# Reading an antibody interface on a streptococcal protein

The target is a cytoplasmic protein from Streptococcus, or possibly one domain of it. Its binding site spans several strands and nearby loops, mixing hydrophobic side chains with charges of both signs.

Target sequence: MEIKDLVLKNDILKDLVYLGQLETLSNFNGEKGQFQVHQVTDRKGMIFHVVTKASADLFEMKSAIELVNPVFFVDERYGASMTPALNVQAEKIVKK

The binder is an antibody Fv, starting as: VH: QVQLQESGPGLVKPSETLSLTCTVSGFSVEDSMWHWVRQAPGKGLEWLGVIVDFMEPNYNTPFTSRLTISVDTSKNQFSLKLSSVTAADTAVYYCARQVDGGFEHWGQGTLVTVSS VL: EIVLTQSPDFQSVTPKEKVTITCRASQSVSSNLHWYQQKPDQSPKLLIKHASTLQSGIPSRFSGSGSGTDFTLTINSLEAEDAATYYCQQTYGYPITFGQGTKLEIK

A model of the two together, with the target as the first chain:
């Protein structure tokens, strides 16, 4: 993977809008705890998941948001092969 | 109380464009995710796509080249256009509102027949 | 695409009996599976959200369970008005998909 490919992937994280919370999880990526799965969009038709530790923060649909320390991951729950859905883990979501 | 109402022609000729409108009352079209779903006679439910007024639509894969979903916030409506229709597009078309994942509100459905 | 397979496709049932309908997903949908009832010439009606949350106005004889790939809708003590087609739906992945449906009839 070249650096320009990383830059192209990061461009989708610049203009994010909140769609809603999908679910909570009791463990994620080998860590036990409370996690929230959020749906966000780039407004260009892509809808993807962002996983954070649970918090009391509430975001409204349409809120412009930013991700703190985002990391892309392969969700093992989609299977071992290619997953078309983009999945991101972030330390938290903040309103912008 | 939220209500959805589909409207549009019930008969469409092959190769032409099917055009439907969903009128929303009791809620702003700007504040939810809106879906189109269809059901061919005697068959199951088929999801067509979703729109939110600030986002380009997300379409089911087979329809990406023929389907357009749009929002008209001034009329509190969202719409569906399906081009190049064939008899396989004959179905009851539903609009629906998604609330916390589930489709809680549905229109009554409108039958569209594609026939020469 | 996440395929939902319901079982059975059709069932003829005596009133007051317990009915179990299953939905299996081709990959995990976590708890993002919903159940709908559709009577002839009517729109689908949401029964259960997120695998197990019974919707307001739905009789308590309906219940749902499951997570991941295996889900169940249960009707405890079937009533004549429950004759309908039942669909599961996942909203975890795009495209959103429905099961093929389960038609229940009263004997």
């Amino acid at each position: 993977m070249e650096i320009k490919d990383l830059v192209l992937k990061n461009d989708i994280l610049k203009d994010l809008v909140y769609l809603g919370q999908l679910e909570t999880l009791s463990n994620f990526n080998g860590e036990k705890g409370q996690f929230q799965v959020h749906q966000v969009t780039d407004r260009k038709g892509m809808i993807f998941h962002v996983v954070t530790k649970a918090s009391a923060d509430l975001f409204e649909m349409k809120s412009a948001i930013e991700l703190v320390n985002p990391v892309f991951f392969v969700d093992e729950r989609y299977g071992a092969s290619m997953t078309p859905a983009l999945n991101v883990q972030a330390e938290k979501i903040v309103k912008k | 109380q939220v209500q959805l109402q589909e409207s549009g022609p019930g008969l469409v000729k092959p190769s032409e464009t099917l055009s439907l409108t969903c009128t929303v009352s009791g809620f702003s079209v700007e504040d939810s995710m809106w879906h189109w779903v269809r059901q061919a006679p005697g068959k199951g439910l088929e999801w067509l796509g979703v729109i939110v007024d600030f986002m380009e639509p997300n379409y089911n894969t087979p329809f990406t080249s023929r389907l357009t979903i749009s929002v008209d916030t001034s009329k509190n409506q969202f719409s569906l256009k399906l081009s190049s229709v064939t008899a396989a597009d004959t179905a009851v078309y539903y609009c629906a509102r998604q609330v916390d994942g589930g489709f809680e509100h549905w229109g009554q459905g409108t039958l569209v027949t594609v026939s020469s | 695409e996440i395929v939902l397979t319901q079982s059975p496709d059709f069932q003829s049932v005596t009133p007051k009996e317990k009915v179990t309908i299953t939905c299996r997903a081709s990959q995990s949908v976590s708890s993002n599976l919903h159940w709908y009832q559709q009577k002839p010439d009517q729109s689908p009606k949401l029964l259960i959200k997120h695998a197990s949350t019974l919707q307001s106005g739905i009789p308590s004889r309906f219940s749902g369970s499951g997570s991941g790939t295996d889900f169940t809708l249960t009707i405890n003590s079937l009533e004549a008005e429950d004759a309908a087609t039942y669909y599961c739906q996942q909203t975890y992945g795009y495209p959103i998909t429905f099961g093929q449906g389960t038609k229940l009839e009263i004997k």

Nothing here is measured in a lab: the structures and the effect of every change are computed. H: and L: mark the binder's heavy and light chains, and unprefixed residues are the target's. Numbering is sequential along each chain.

At the start, CDR-H2 lies against Val17, Leu19, Met61, Lys62 and the stretch from Thr41 to Ile47, while the light chain reaches Glu23, Ile47, His49 and the region around Arg77. Each step compares a variant with the template, the best design so far.

## 1. H:Asn58→Asp

Would H:Asn58→Asp be a gain or a loss for binding?

Prediction: A large loss. In CDR-H2, H:Asn58 hydrogen-bonds to the backbone of Gly45. The variant cannot be placed reliably on the target. Aspartate is similar in size but negative and unable to donate a hydrogen bond, which probably suits this backbone poorly.

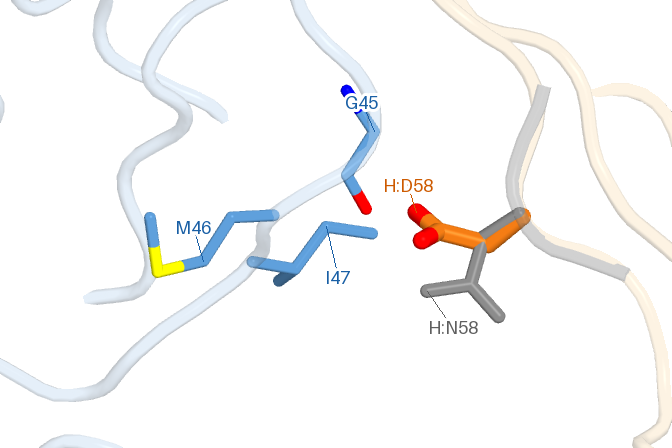
H:Asn58→Asp, overlaid on the template's pose near Gly45, Met46 and Ile47, with the old side chain gray, the new one orange and target residues blue. Dashes in these pictures mark polar contacts in a single prediction; some don't hold up in repeat predictions, and the text doesn't count them.

## 2. H:Asp31→Phe/L:Gln27→Val

Does H:Asp31→Phe/L:Gln27→Val give the target a stronger partner than the template?

Prediction: No, a much weaker one. H:Asp31 in CDR-H1 only grazes Met61, and L:Gln27 in CDR-L1 rests against Tyr78. With both polar residues made hydrophobic, no dependable pose emerges, and either substitution could be responsible.

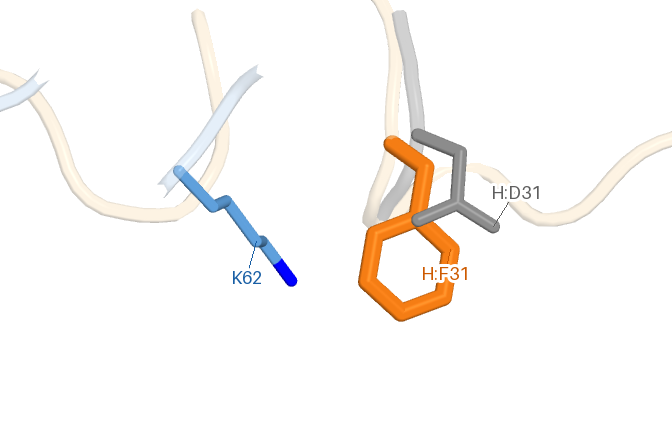
H:Asp31→Phe, overlaid on the template's pose beside Lys62.

## 3. H:Met33→Tyr

What does H:Met33→Tyr do to binding?

Prediction: It severely impairs binding. H:Met33 in CDR-H1 lies against Met61, while the variant's placement is uncertain. A broad, rigid ring may not fit where a flexible methionine does.

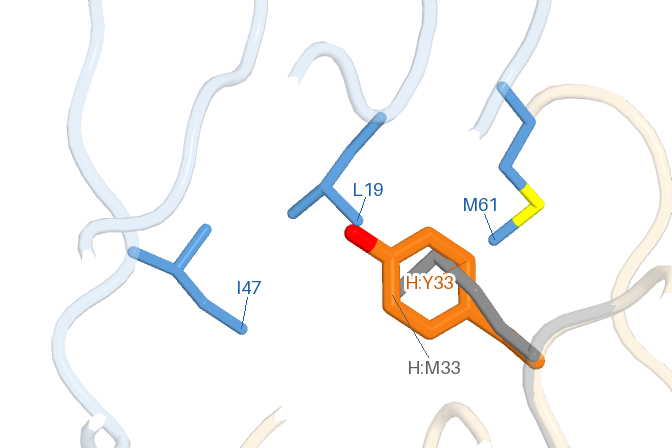
H:Met33→Tyr, overlaid on the template's pose among Leu19, Ile47 and Met61.

## 4. L:Tyr92→Asn

Is L:Tyr92→Asn a gain or a loss?

Prediction: A loss. L:Tyr92 in CDR-L3 leans on His49, makes a backbone hydrogen bond with it, and also hydrogen-bonds to Asp75 and Arg77. The variant has no trustworthy pose, but the short asparagine plausibly cannot span these residues in the current arrangement.

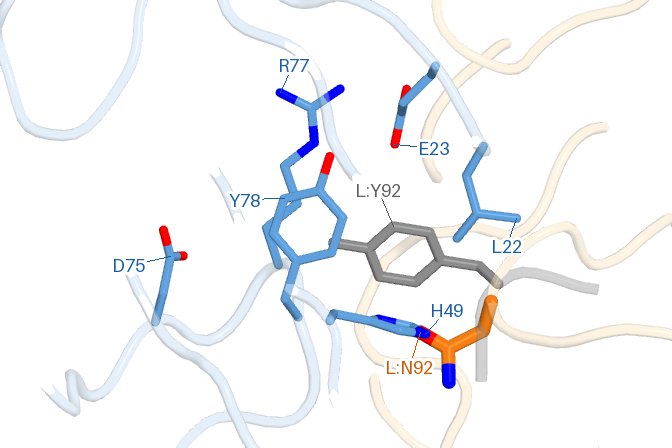
L:Tyr92→Asn with nearby residues including His49, Asp75 and Arg77.

## 5. H:Asp100→Lys

Does H:Asp100→Lys make the antibody a stronger partner?

Prediction: Yes, a stronger one, and it becomes the template. H:Asp100 in CDR-H3 has no consistent contact, and lysine only brushes Gln21 and Leu22.

Elsewhere, H:Met33 trades Met61 for Gln39, and L:His50 settles against Glu23. The hydrogen bonds from L:Ser30 to Glu23 and from the L:Tyr92 backbone to His49 disappear. Reversing the charge may suit a surface bearing Glu23, though lysine's own contacts do not explain the gain.

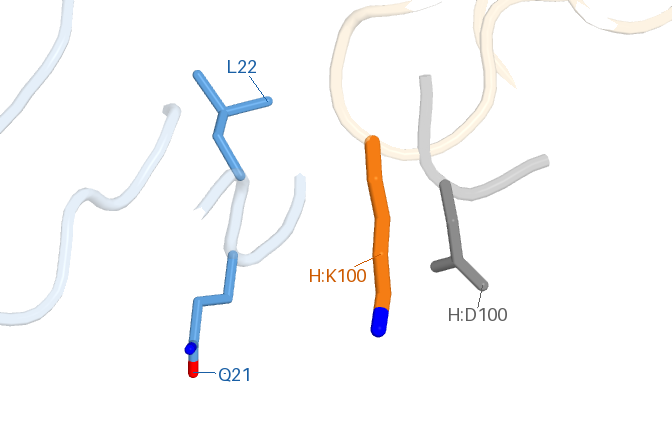
H:Asp100→Lys beside Gln21 and Leu22.

## 6. L:Ser31→Leu/L:Thr91→Ala

How does L:Ser31→Leu/L:Thr91→Ala affect binding?

Prediction: It impairs binding. L:Ser31 in CDR-L1 hydrogen-bonds to Glu23, which leucine does only through a backbone contact. In CDR-L3, alanine swaps threonine's faint contact with His49 for faint ones with Leu22 and Gln39.

L:Ser30 and L:Tyr92 recover their bonds to Glu23 and His49, but H:Met33 leaves Gln39. Restored hydrogen bonds are evidently not enough, and neither substitution can be singled out.

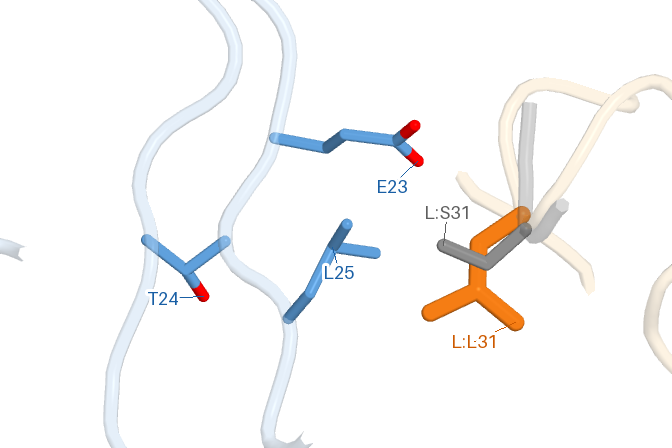
L:Ser31→Leu near Glu23, Thr24 and Leu25.

## 7. L:Tyr94→Phe

Would binding gain or lose from L:Tyr94→Phe?

Prediction: It would lose. In this template, L:Tyr94 of CDR-L3 sits against Ile47 and hydrogen-bonds to Gln39. Phenylalanine keeps the packing but loses the bond. Since only the hydroxyl is removed, the link to Gln39 probably matters.

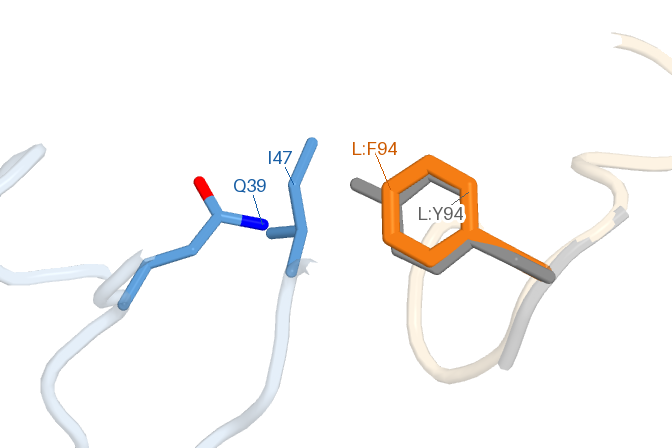
L:Tyr94→Phe beside Gln39 and Ile47.

## 8. H:Glu56→Asp/L:Asn32→Ser

Is the antibody a stronger partner with H:Glu56→Asp/L:Asn32→Ser?

Prediction: Yes, and both substitutions join the template. In CDR-H2, the shorter acid keeps the backbone-to-backbone hydrogen bond with Arg43 and the packing against Lys44. In CDR-L1, serine gives up asparagine's hydrogen bond to Glu23 and merely skims Glu23 and His49. L:Tyr92 also picks up contact with Asn87. These contacts do not reveal which substitution helps.

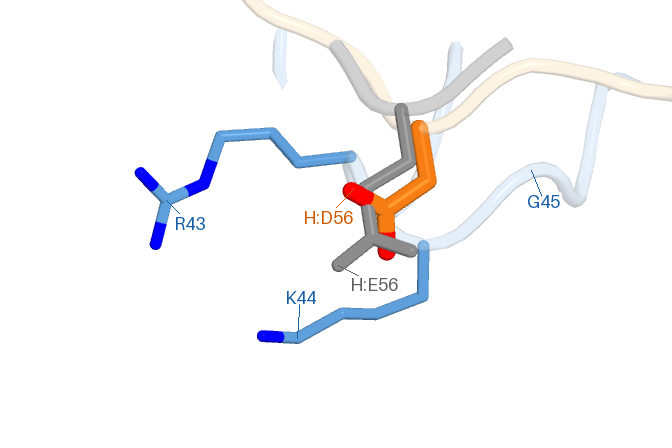
H:Glu56→Asp alongside Arg43, Lys44 and Gly45.

## 9. H:Ser32→Leu/L:Tyr94→Leu

What happens to binding with H:Ser32→Leu/L:Tyr94→Leu?

Prediction: It is greatly impaired. H:Ser32 in CDR-H1 scarcely meets Met61, whereas L:Tyr94 engages Gln39 and Ile47. The variant finds no reliable pose. Leucine cannot supply tyrosine's hydrogen bond, and extra bulk in CDR-H1 may add to the cost.

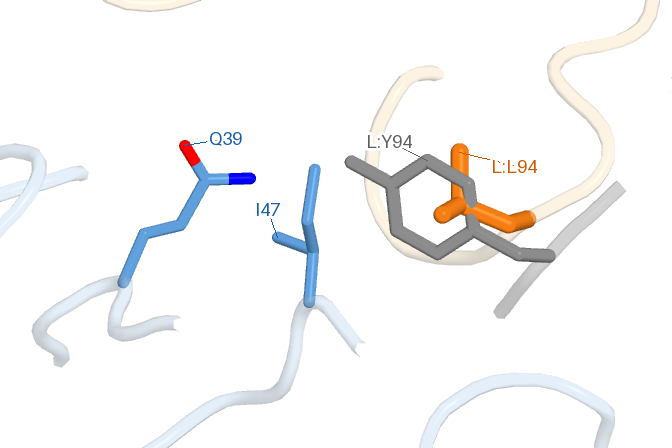
L:Tyr94→Leu beside Gln39 and Ile47.

## 10. H:Met33→Ile/L:Tyr94→Ser

Is H:Met33→Ile/L:Tyr94→Ser a gain or a loss?

Prediction: A loss. Isoleucine retains methionine's contact with Leu19 but not Gln39, and serine holds neither of tyrosine's partners, Gln39 and Ile47. The heavy chain adds packing at Arg43, Gly45 and Ile47, while H:Val52 leaves Met61. Both substitutions withdraw from Gln39, a plausible shared cause.

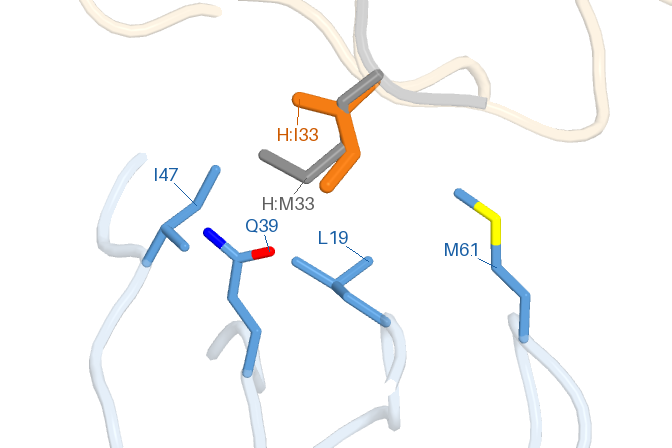
H:Met33→Ile among Leu19, Gln39, Ile47 and Met61.

## 11. H:Asn58→His

Does H:Asn58→His give the target a stronger partner?

Prediction: No, a weaker one. Histidine preserves the hydrogen bond to the Gly45 backbone, but L:Tyr92 loses its packing against Ala85 and Asn87. The larger ring may nudge the whole binder. Taken with step 1, this suggests the position prefers a compact, neutral donor.

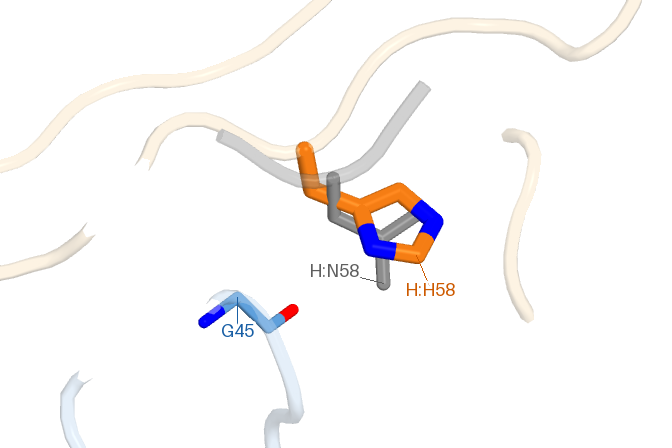
H:Asn58→His next to Gly45.

## 12. H:Phe54→Asp

What does H:Phe54→Asp do to binding?

Prediction: It enhances binding, and the variant becomes the template. H:Phe54 in CDR-H2 nestles against Val17, Leu19, Met61 and Lys62, while aspartate makes no lasting contact.

Its neighbours change, however. H:Asp31 gains a salt bridge with Lys62, H:Asp53 packs against that lysine, and H:Met33 reaches Ile47. H:Val52 releases Met61, and H:Met55 releases Thr41 and Gly45. Replacing the ring with a small acid may let these acidic loops close around Lys62.

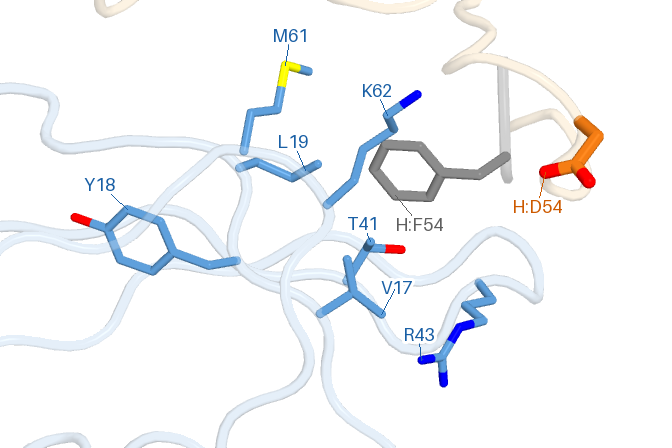
H:Phe54→Asp with surrounding residues including Val17, Leu19, Met61 and Lys62.

## 13. H:Asp31→Pro

Would H:Asp31→Pro be a gain or a loss?

Prediction: A large loss. Proline lies against Met61 and Lys62 but cannot form aspartate's salt bridge. H:Glu30 also loses its backbone hydrogen bond to Lys62, although H:Met55 gains contact with Val17. Nonpolar packing seems a poor replacement for this polar grip.

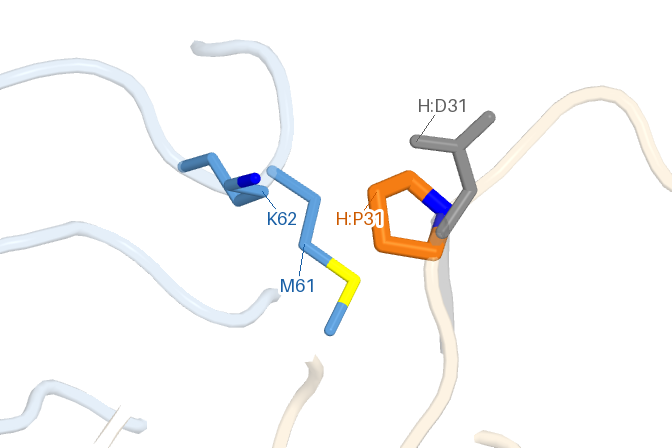
H:Asp31→Pro beside Met61 and Lys62.

## 14. H:Asp31→Ile

Does H:Asp31→Ile make a stronger partner than the template?

Prediction: No, a far weaker one. Isoleucine removes the charge that pairs with Lys62, and the variant's pose is unresolved. That two different nonpolar residues fare so poorly points to the missing acid, beyond any backbone strain from proline.

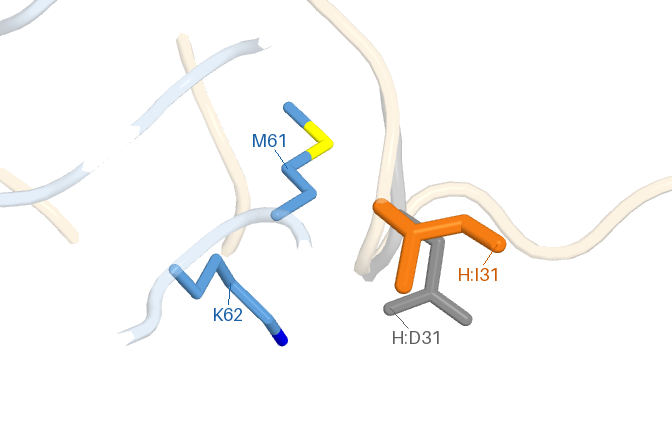
H:Asp31→Ile, overlaid on the template's pose beside Met61 and Lys62.

## 15. L:Ser31→Gly

How does L:Ser31→Gly affect binding?

Prediction: It leaves binding about unchanged, so the template stays. Serine's hydrogen bond to Glu23 dwindles to a glancing contact, and H:Asn58 loses its packing against Gly45. The hydroxyl appears dispensable, so the loss in step 6 may owe more to leucine's bulk or to L:Thr91→Ala.

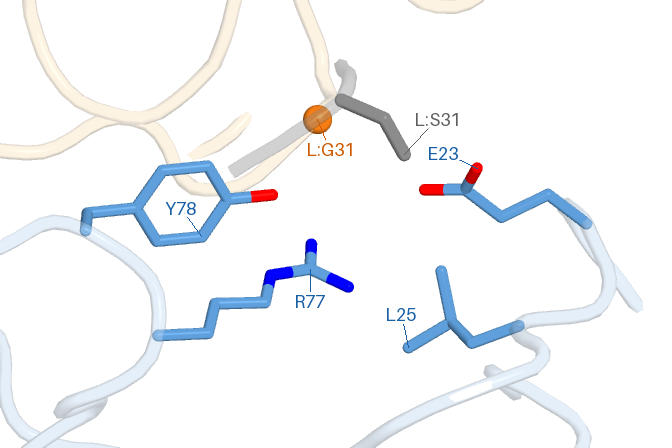
L:Ser31→Gly near Glu23, Leu25, Arg77 and Tyr78.

## 16. H:Asp56→Glu/L:Tyr92→Glu

Is H:Asp56→Glu/L:Tyr92→Glu a gain or a loss?

Prediction: Neither one, and the template is kept. H:Glu56 makes the same contacts with Arg43 and Lys44 as aspartate. L:Glu92 exchanges tyrosine's packing against Ala85 for a hydrogen bond to His49. Both changes may be tolerated, or their effects may cancel.

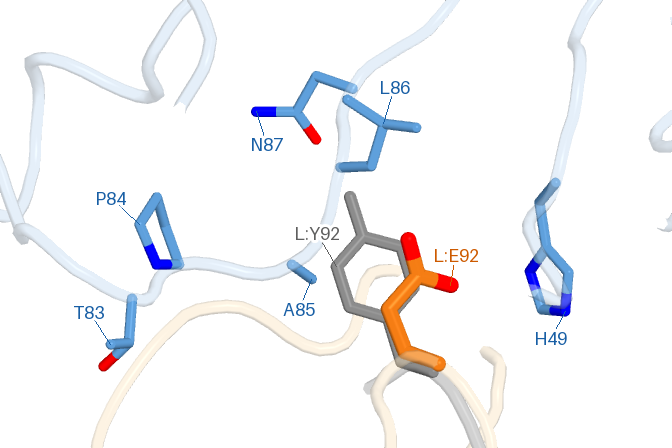
L:Tyr92→Glu with nearby residues including His49, Ala85 and Asn87.

## What this target wants

The best design is the variant from step 12, carrying H:Phe54→Asp/H:Glu56→Asp/H:Asp100→Lys/L:Asn32→Ser. It is predicted to bind far better than the start, with a confidently modelled interface.

Final sequence: VH: QVQLQESGPGLVKPSETLSLTCTVSGFSVEDSMWHWVRQAPGKGLEWLGVIVDDMDPNYNTPFTSRLTISVDTSKNQFSLKLSSVTAADTAVYYCARQVKGGFEHWGQGTLVTVSS VL: EIVLTQSPDFQSVTPKEKVTITCRASQSVSSSLHWYQQKPDQSPKLLIKHASTLQSGIPSRFSGSGSGTDFTLTINSLEAEDAATYYCQQTYGYPITFGQGTKLEIK

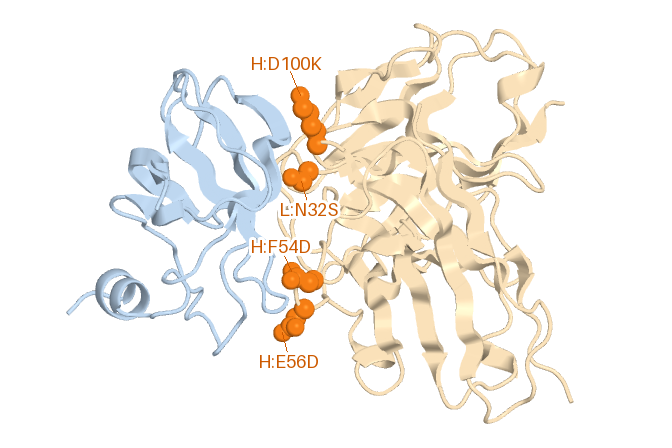
The final complex, with the target pale blue, the binder pale orange and side chains that differ from the start as orange spheres.

The predictions favor acids around Lys62: H:Asp31 and H:Asp53 form salt bridges, supported by a backbone hydrogen bond from H:Glu30. Nearby at H:54, aspartate is preferred to phenylalanine despite the ring's extensive packing. Along the loop from Arg43 to Gly45, either acid at H:56 keeps the backbone pairing, while H:58 does best with asparagine.

Over Leu19, Gln39 and Ile47, they favor flexible H:Met33 and L:Tyr94 with its hydroxyl intact. Near Leu22 and Glu23, where L:His50 packs and hydrogen-bonds, lysine is preferred to aspartate at H:100. L:31 tolerates glycine, and L:92 may accept glutamate in place of tyrosine.

The changes they argue against are nonpolar residues at H:31, tyrosine at H:33, aspartate or histidine at H:58, asparagine at L:92, and replacements at L:94 that give up the bond to Gln39.